# Minibinder mutants against hemin transport protein HemS

Target, bacterial HemS: MLKVVNVLEDASEKNIPIMVFVGNRGIIQIHTGNVKKTLWHQQWFNVMDPDFNLHLDVTKIAEAWIVKKPTEDGEVTAIEVFNKEGDFIVQFFGKRKPGIPELQEWKDLVAELEK

Starting minibinder, 88 residues: QKSITVKELIEELEKLSSIPEARKVIEILKKVDPKSKVSDSAVIYLLVQIFIYFVLGVPVEFESIEVTDPNGNIIKLPKTGVKRVKKI

In silico complex, binder last:
């Protein structure tokens, strides 16, 4: 499903900074920032920024969900991505920190996929 | 497929109990038989959510996390305030 990639490409094009969460039993990695350079190699979607590499095998994506989560700063929107076994692959938010509402640009970008 | 018991997961989360959302997850887990099994993927997802809270202040919310009780029955943990809006 390419809609996850479309979100990342659109956020990159519109200079909407994001947060990316990946992990396993031993480590959780969090990236914050704009996505600047993207390219495809076979089934791999790649972010090739100077300080951030992300390499996503799109053939492993089975489900991706738009998820709304309540916070003290208003509702925030996540994209949660899973493989066909239900294993967590990656989660995205628009860039934020406690005390401020979700970026309107991120909210609007994801709202286009809700239609 | 690797799994741990609910008891073992609670013990791991107790090490994070200074984080309010880890305590929230512990209280939910205490509602099921401690011998129930939790998949590795569910543990990873819960850990990621706890650290999302720690970094972003987003509460731990989930809709569909399953455990397998000692008899092999699949039990869903109570839903929280999360809303799955659309599959994409």
């Amino acid at each position: 499903m390419l809609k996850v990639v479309n979100v990342l490409e659109d956020a990159s094009e519109k200079n909407i900074p994001i947060m990316v969460f990946v992990g396993n039993r031993g480590i959780i990695q969090i990236h914050t920032g704009n996505v600047k350079k993207t390219l495809w190699h076979q089934q791999w979607f790649n972010v090739m920024d100077p300080d951030f590499n992300l390499h996503l095998d799109v053939t492993k994506i089975a489900e991706a969900w738009i998820v709304k989560k309540p916070t003290e700063d208003g509702e925030v929107t996540a994209i949660e991505v899973f493989n066909k076994e239900g294993d967590f692959i990656v989660q995205f938010f628009g860039k934020r920190k406690p005390g401020i509402p979700e970026l309107q640009e991120w909210k609007d970008l994801v709202a286009e996929l809700e239609k | 497929q690797k799994s741990i018991t609910v008891k073992e997961l609670i013990e791991e989360l107790e090490k994070l109990s200074s984080i309010p959302e880890a305590r929230k997850v512990i209280e939910i887990l205490k509602k099921v038989d401690p011998k129930s099994k939790v998949s590795d993927s569910a543990v990873i997802y819960l850990l990621v959510q706890i650290f999302i809270y720690f970094v972003l202040g987003v509460p731990v919310e989930f809709e569909s996390i399953e455990v397998t009780d000692p008899n092999g029955n699949i039990i869903k943990l109570p839903k929280t305030g999360v809303k799955r809006v659309k599959k994409i």

The binder's third helix lies across a target sheet bearing Phe21, Ile28, Ile30 and Phe93, with target Arg25 near one end of the helix and Arg96 near the other. The binder's C-terminal strand and tail pair with the target backbone at Ala64, Ile66 and Lys68.

All structures and binding outcomes here are computer predictions, not measurements. Each mutant is compared with the parent, the best design so far, and its mutations are dropped unless it becomes the new parent.

1. Changing isoleucine 44 to leucine seems to do nothing for predicted binding. This helix residue keeps target Asn24 and trades Arg25 for Gly23 and Phe88, apparently an even exchange between similar hydrophobic side chains.

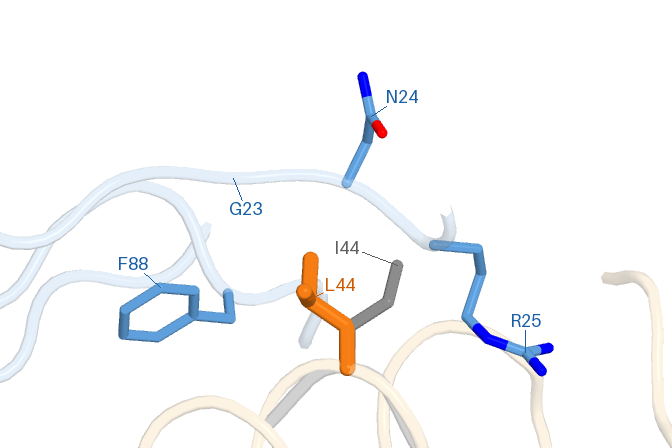
Isoleucine 44 (gray) to leucine (orange), with target Gly23, Asn24, Arg25 and Phe88 in blue. Throughout, dashed lines are the polar contacts of just the one model drawn; a bond that most other predictions lack is treated as absent in the text.

2. Relative to the parent, mutating leucine 47 to lysine, isoleucine 52 to alanine, leucine 56 to asparagine and threonine 68 to isoleucine raises predicted affinity. At the helix end, Asn56 gives up hydrophobic packing for a side-chain hydrogen bond to target Arg96, while the smaller Ala52 still meets target Phe21 and Phe93. Lys47 sits near the like charge of target Arg25, and binder Ile68 makes no lasting contact. A polar partner may suit Arg96, but no mutation is isolated. This mutant becomes the parent.

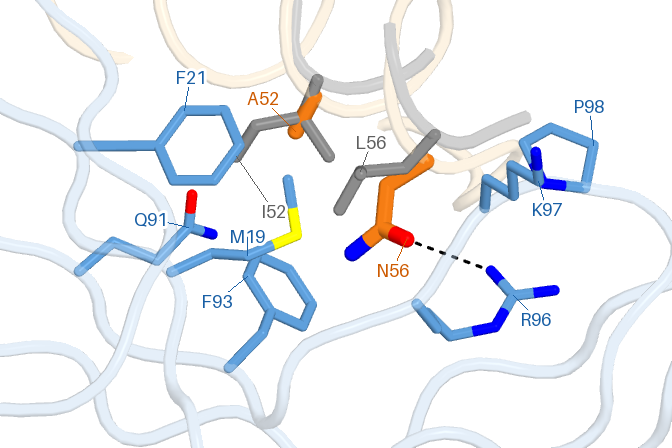
Leucine 56 to asparagine and isoleucine 52 to alanine, with target Phe21, Phe93 and Arg96.

3. Modelled binding improves with isoleucine 28 to alanine and glutamate 61 to aspartate. Neither binder position, in the second helix and a loop respectively, holds a steady contact before or after. Binder Gln49 regains hydrogen bonds to target Lys69 and Gln91, but the contacts offer no direct explanation. Both mutations pass into the new parent.

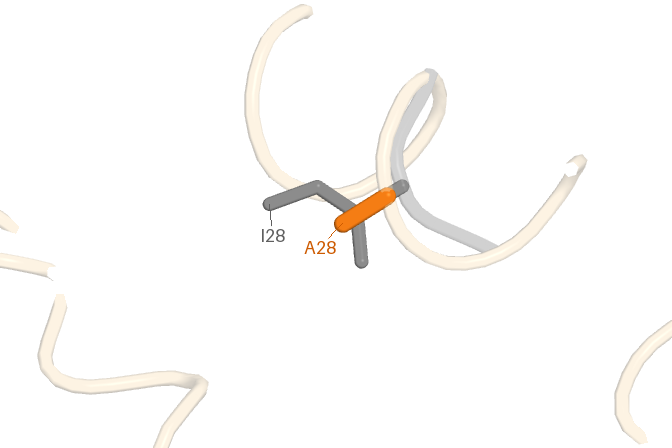
Binder isoleucine 28 to alanine, with no target residue near enough to draw.

4. Valine 58 to phenylalanine with arginine 84 to leucine is a large loss for predicted binding. In the loop after the helix, Phe58 leaves target Lys69 and reaches Met19, Phe21 and Arg96. On the strand, Leu84 still rests on target Trp65 and Val67 but cannot keep the salt bridge to Glu80. Either the added bulk or the lost charge could be responsible.

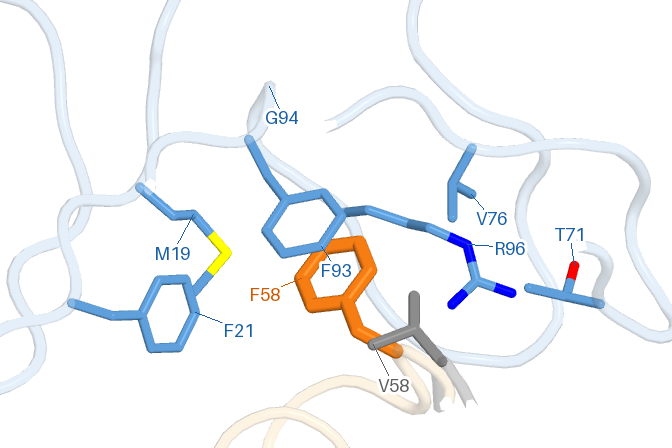
Valine 58 to phenylalanine, with target Met19, Phe21, Val76, Phe93 and Arg96.

5. The mutant with alanine 52 to arginine and lysine 83 to tyrosine is expected to lose much affinity. Arg52 brings a positive charge against target Phe21 and Phe93, close to Arg96. Tyr83 keeps its backbone pairing and adds a hydrogen bond to target Glu75, so the arginine is the likelier cause.

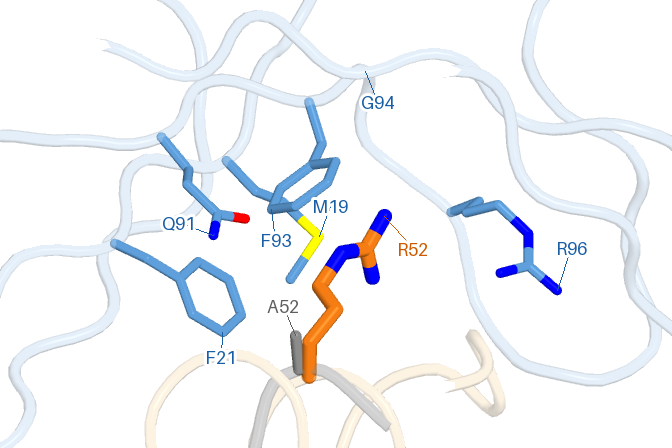
Alanine 52 to arginine, with target Phe21, Phe93 and Arg96.

6. Changing asparagine 56 to glutamate and lysine 87 to asparagine seems to leave computed binding unchanged. Glu56 forms a salt bridge with target Arg96, while Asn87 swaps one with target Glu63 for a hydrogen bond to the Ala64 backbone. The effects may cancel, or both may be small.

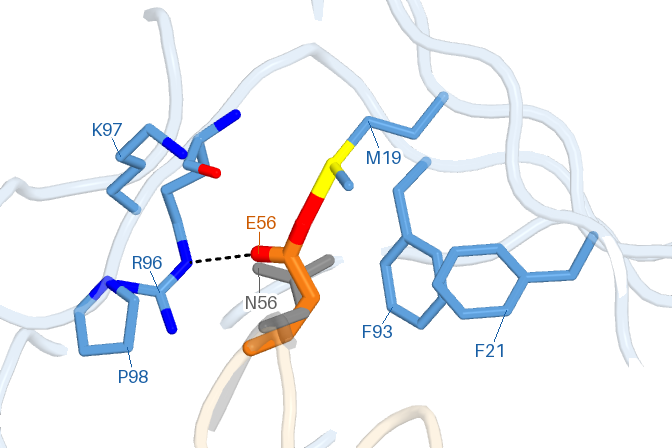
Asparagine 56 to glutamate, with target Met19 and Arg96.

7. Against the parent, tyrosine 45 to asparagine, glutamine 49 to aspartate, phenylalanine 51 to isoleucine and valine 85 to arginine together lower predicted affinity sharply. Asn45 loses the tyrosine's hydrogen bond to target Glu80 and its contact with Phe82, and Asp49 puts a negative charge beside that glutamate. Ile51 still touches target Ile28, but Arg85 loses backbone pairing with target Ile66. Damage to both helix and strand contacts probably contributes.

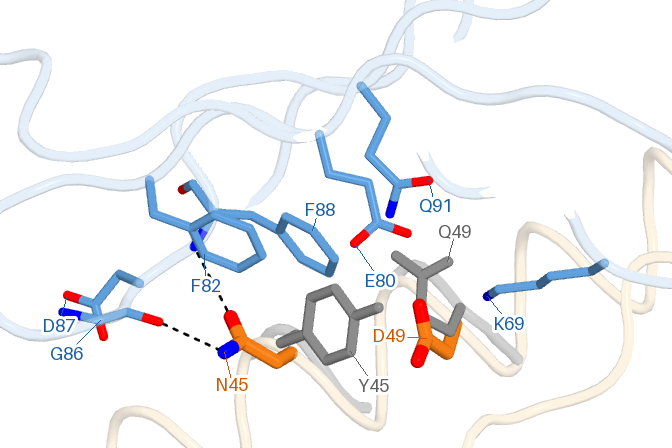
Tyrosine 45 to asparagine and glutamine 49 to aspartate, with target Glu80, Phe82 and Phe88.

8. Predicted binding deteriorates after alanine 52 to glycine and lysine 86 to tyrosine. Without a methyl group, position 52 loses its packing against target Phe21 and Phe93, and glycine may also loosen the helix. Tyr86 preserves strand pairing but drops hydrogen bonds to the backbone of target Glu114 and Lys115. Either loss could matter.

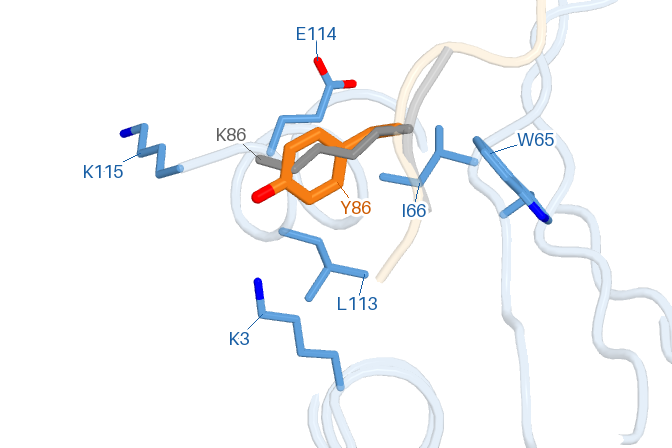
Lysine 86 to tyrosine, with target Ile66, Leu113, Glu114 and Lys115.

9. Isoleucine 44 to arginine is a non-event for modelled binding. The long side chain still lies against target Asn24 and Arg25 and adds a salt bridge to Asp87. Packing lost nearby, including binder Val48 against target Ile28, may offset that bridge.

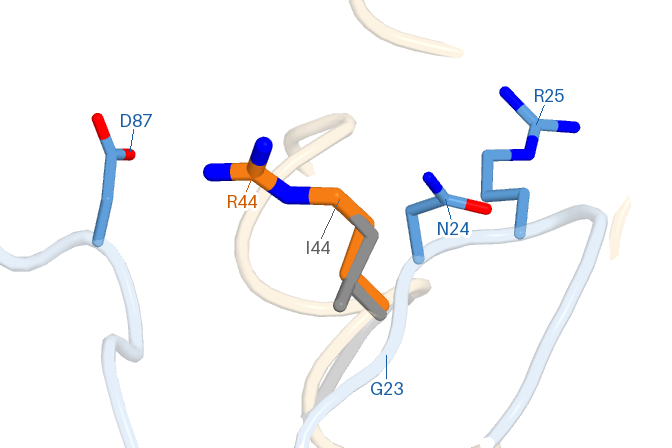
Isoleucine 44 to arginine, with target Asn24, Arg25 and Asp87.

10. The mutant combining glutamate 12 to arginine, aspartate 40 to tyrosine, valine 43 to isoleucine and arginine 84 to tyrosine is predicted to bind far more weakly. Positions 12, 40 and 43 all let go of target Arg25, which had salt bridges to both acids. Tyr84 stays on target Trp65 and Val67 without the bridge to Glu80. The binder shifts on the target, plausibly because these charge pairs helped position it.

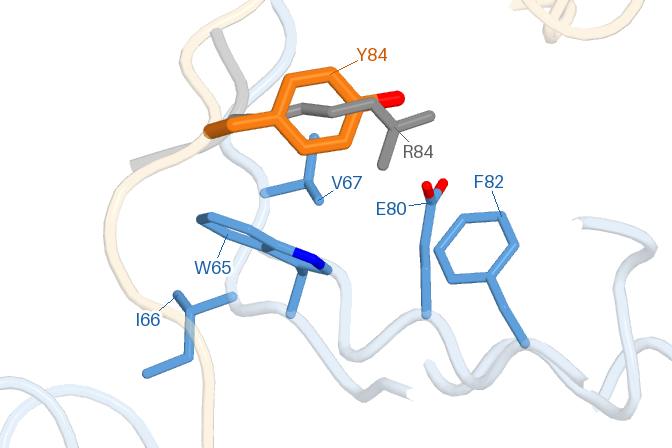
Arginine 84 to tyrosine, with target Trp65, Val67 and Glu80.

11. Changing valine 48 to tyrosine and valine 85 to methionine seems to hurt predicted binding. Met85 keeps the valine's contacts, and Tyr48 adds hydrogen bonds to the backbone of target Gly23 and Ile89. Binder Gln49 loses its bonds to target Lys69 and Gln91. Despite touching more of the target, the large ring may disturb how the helix sits.

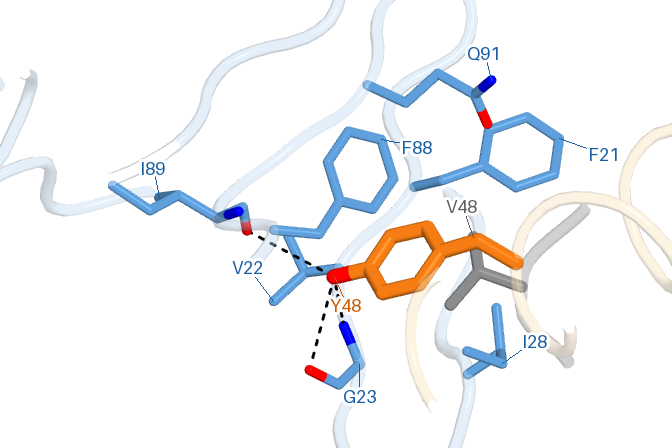
Valine 48 to tyrosine, with target Phe21, Gly23, Phe88 and Ile89.

12. With the parent as baseline, arginine 84 to asparagine lowers computed affinity. The shorter side chain retains target Trp65 but reaches neither Val67 nor Glu80, and binder Lys87 loses its salt bridge to target Glu63. This single mutation suggests that position 84 needs reach, whether for packing or charge pairing.

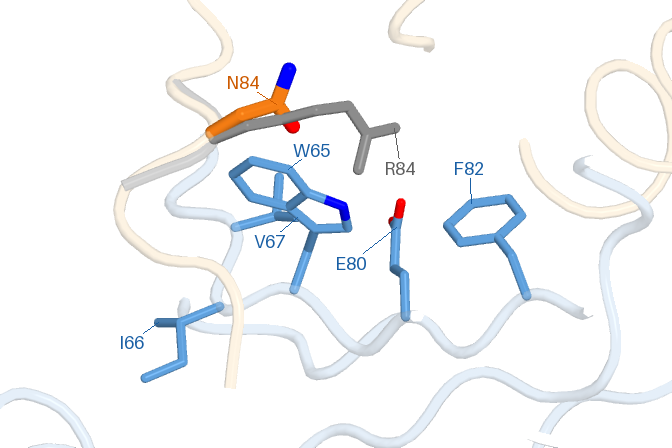
Arginine 84 to asparagine, with target Trp65, Val67 and Glu80.

13. Predicted binding remains comparable after aspartate 40 to glutamate. The longer acid still lies against target Arg25 but no longer forms the salt bridge, so that bridge alone appears dispensable.

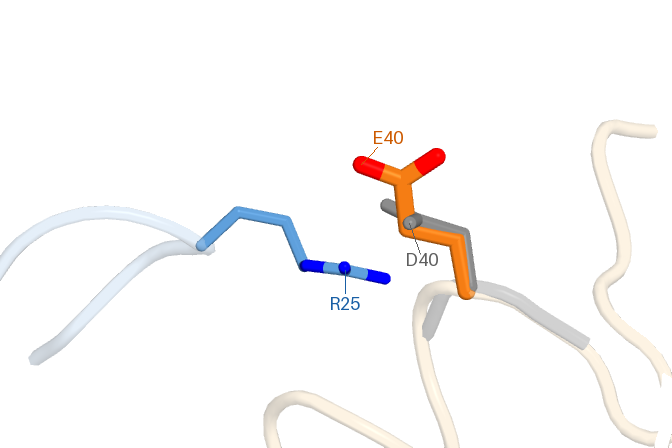
Aspartate 40 to glutamate, with target Arg25.

14. Lysine 87 to tyrosine is a loss for modelled binding. The residue leaves target Trp65 and its salt bridge with Glu63 for Lys3, Ala64, Ile66 and Leu113. That pocket ordinarily holds binder Ile88, which suggests the ring pulls the strand's end out of register.

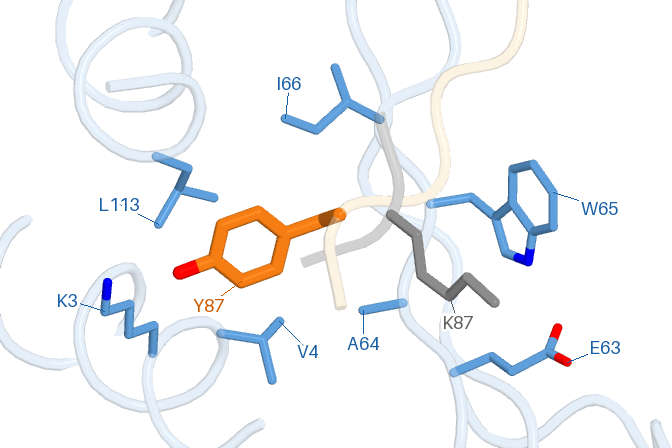
Lysine 87 to tyrosine, with target Lys3, Glu63, Ala64, Ile66 and Leu113.

15. The phenylalanine 62 to leucine mutant is expected to gain affinity. Neither side chain at this loop position touches the target consistently. Binder Arg84 gains contact with target Phe82, while binder Gln49 loses its hydrogen bonds to target Lys69 and Gln91. The effect is presumably indirect, and these contacts do not explain it. This mutant becomes the parent.

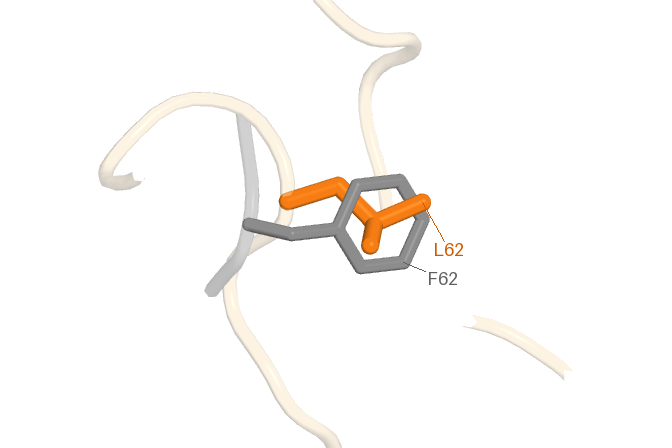
Phenylalanine 62 to leucine, with no target residue near enough to draw.

16. Changing glycine 57 to phenylalanine and arginine 84 to phenylalanine seems to make no difference to predicted binding. In the loop, Phe57 settles against target Pro98, while Phe84 covers target Trp65, Val67 and Phe82. Broad packing may substitute for arginine here, although the mutations could mask each other.

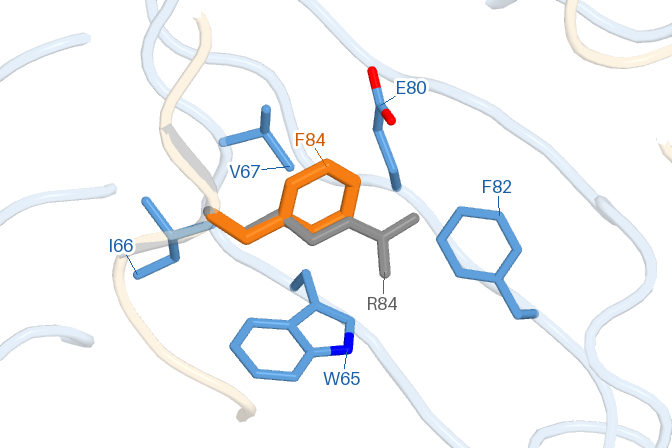
Arginine 84 to phenylalanine, with target Trp65, Val67 and Phe82.

17. Compared with the parent, phenylalanine 51 to isoleucine with proline 59 to alanine lowers predicted affinity. Ile51 keeps contact with target Ile28, and Ala59 leaves target Lys69 while gaining a backbone hydrogen bond to Pro70. A smaller hydrophobic surface or a more flexible loop might account for the decline.

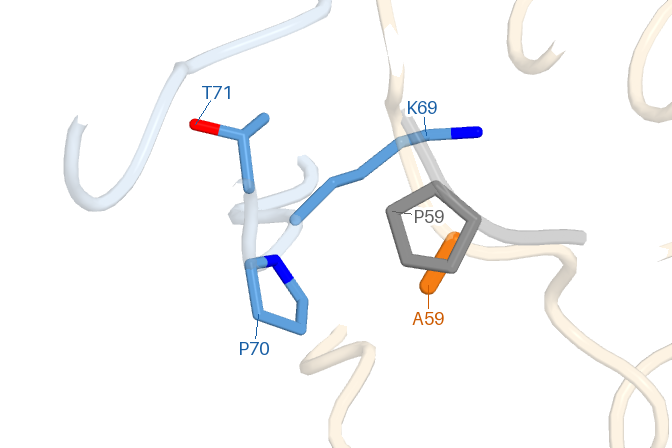
Proline 59 to alanine, with target Lys69, Pro70 and Thr71.

18. Computed binding deteriorates after serine 41 to tyrosine, glycine 57 to threonine, lysine 83 to glutamate and valine 85 to glutamate. Tyr41 loses the serine's hydrogen bond to target Asp87, and Thr57 meets target Pro98. Both glutamates keep their backbone pairing. Glu85 gains a salt bridge to target Lys68 but gives up packing on Ile66 and approaches the like charge of Glu114, so the costs may outweigh the new bridge.

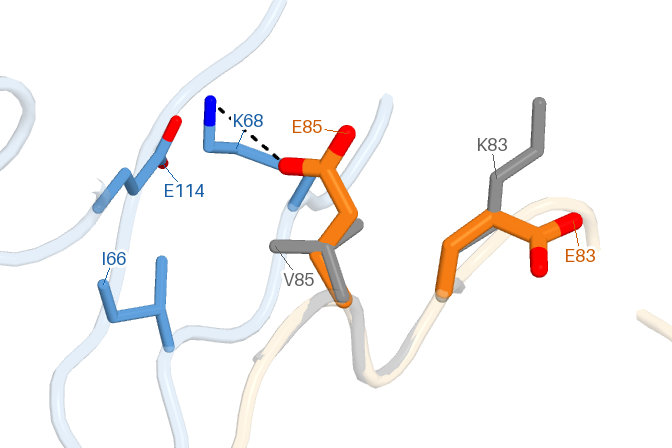
Valine 85 and lysine 83 to glutamate, with target Ile66, Lys68 and Glu114.

19. Tyrosine 45 to arginine with lysine 86 to arginine is a loss for predicted binding. Arg45 keeps target Phe82 but loses Phe88 and the hydrogen bond to Glu80. Arg86 retains the lysine's contacts while nearing the positive charge of target Lys3. The missing ring and the repulsion are both plausible causes.

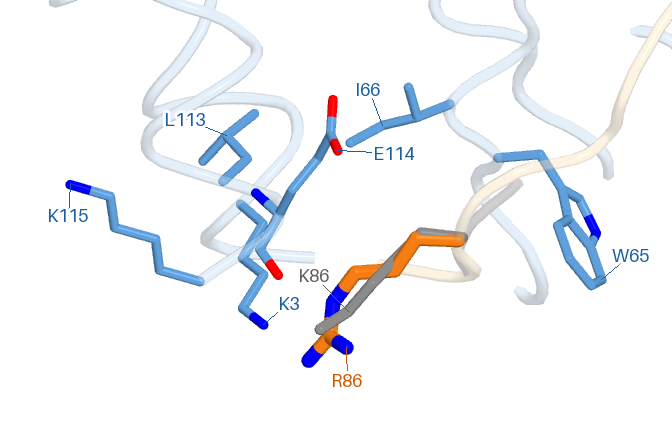
Lysine 86 to arginine, with target Lys3, Ile66 and Glu114.

The best design is mutant 15, which also carries the mutations of mutants 2 and 3 and is predicted to bind far better than the start.

Final sequence: QKSITVKELIEELEKLSSIPEARKVIEALKKVDPKSKVSDSAVIYLKVQIFAYFVNGVPVDLESIEVIDPNGNIIKLPKTGVKRVKKI

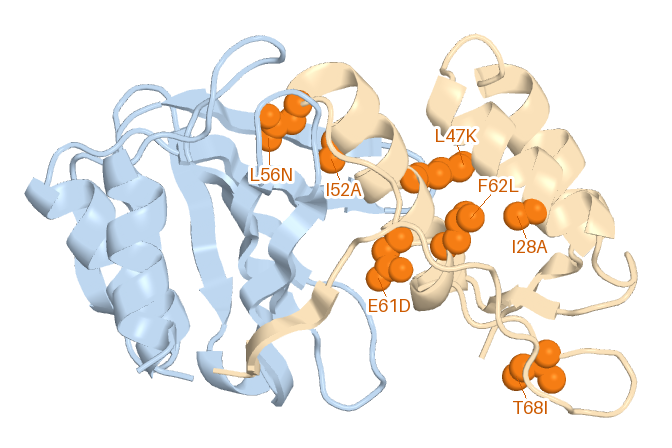
The final complex, with the target pale blue, the binder pale orange and side chains that differ from the start as orange spheres.

The predictions favor a binder that holds HemS with both a helix and a paired strand. On the helix, they favor Tyr45 against target Glu80, Phe82 and Phe88, compact hydrophobic residues at 48 and 52 over target Phe21, and Phe51 on target Ile28. At the edges, asparagine or glutamate at 56 suits target Arg96, and acids at 12 and 40 suit target Arg25. Position 44 tolerates leucine or arginine.

Along the strand, they favor intact backbone pairing, a long side chain at 84 across target Trp65, valine at 85, lysines at 86 and 87, and Ile88 in the pocket by target Leu113. They disfavor arginine or glycine at 52, bulk at 48 or 58, an acid at 49, charge at 85, a short polar residue at 84 and tyrosine at 87. Only the last two of these come from single mutations, so the others are less certain. Extra contacts alone do not ensure better predicted binding, and binder positions away from the interface, such as 62, can improve it.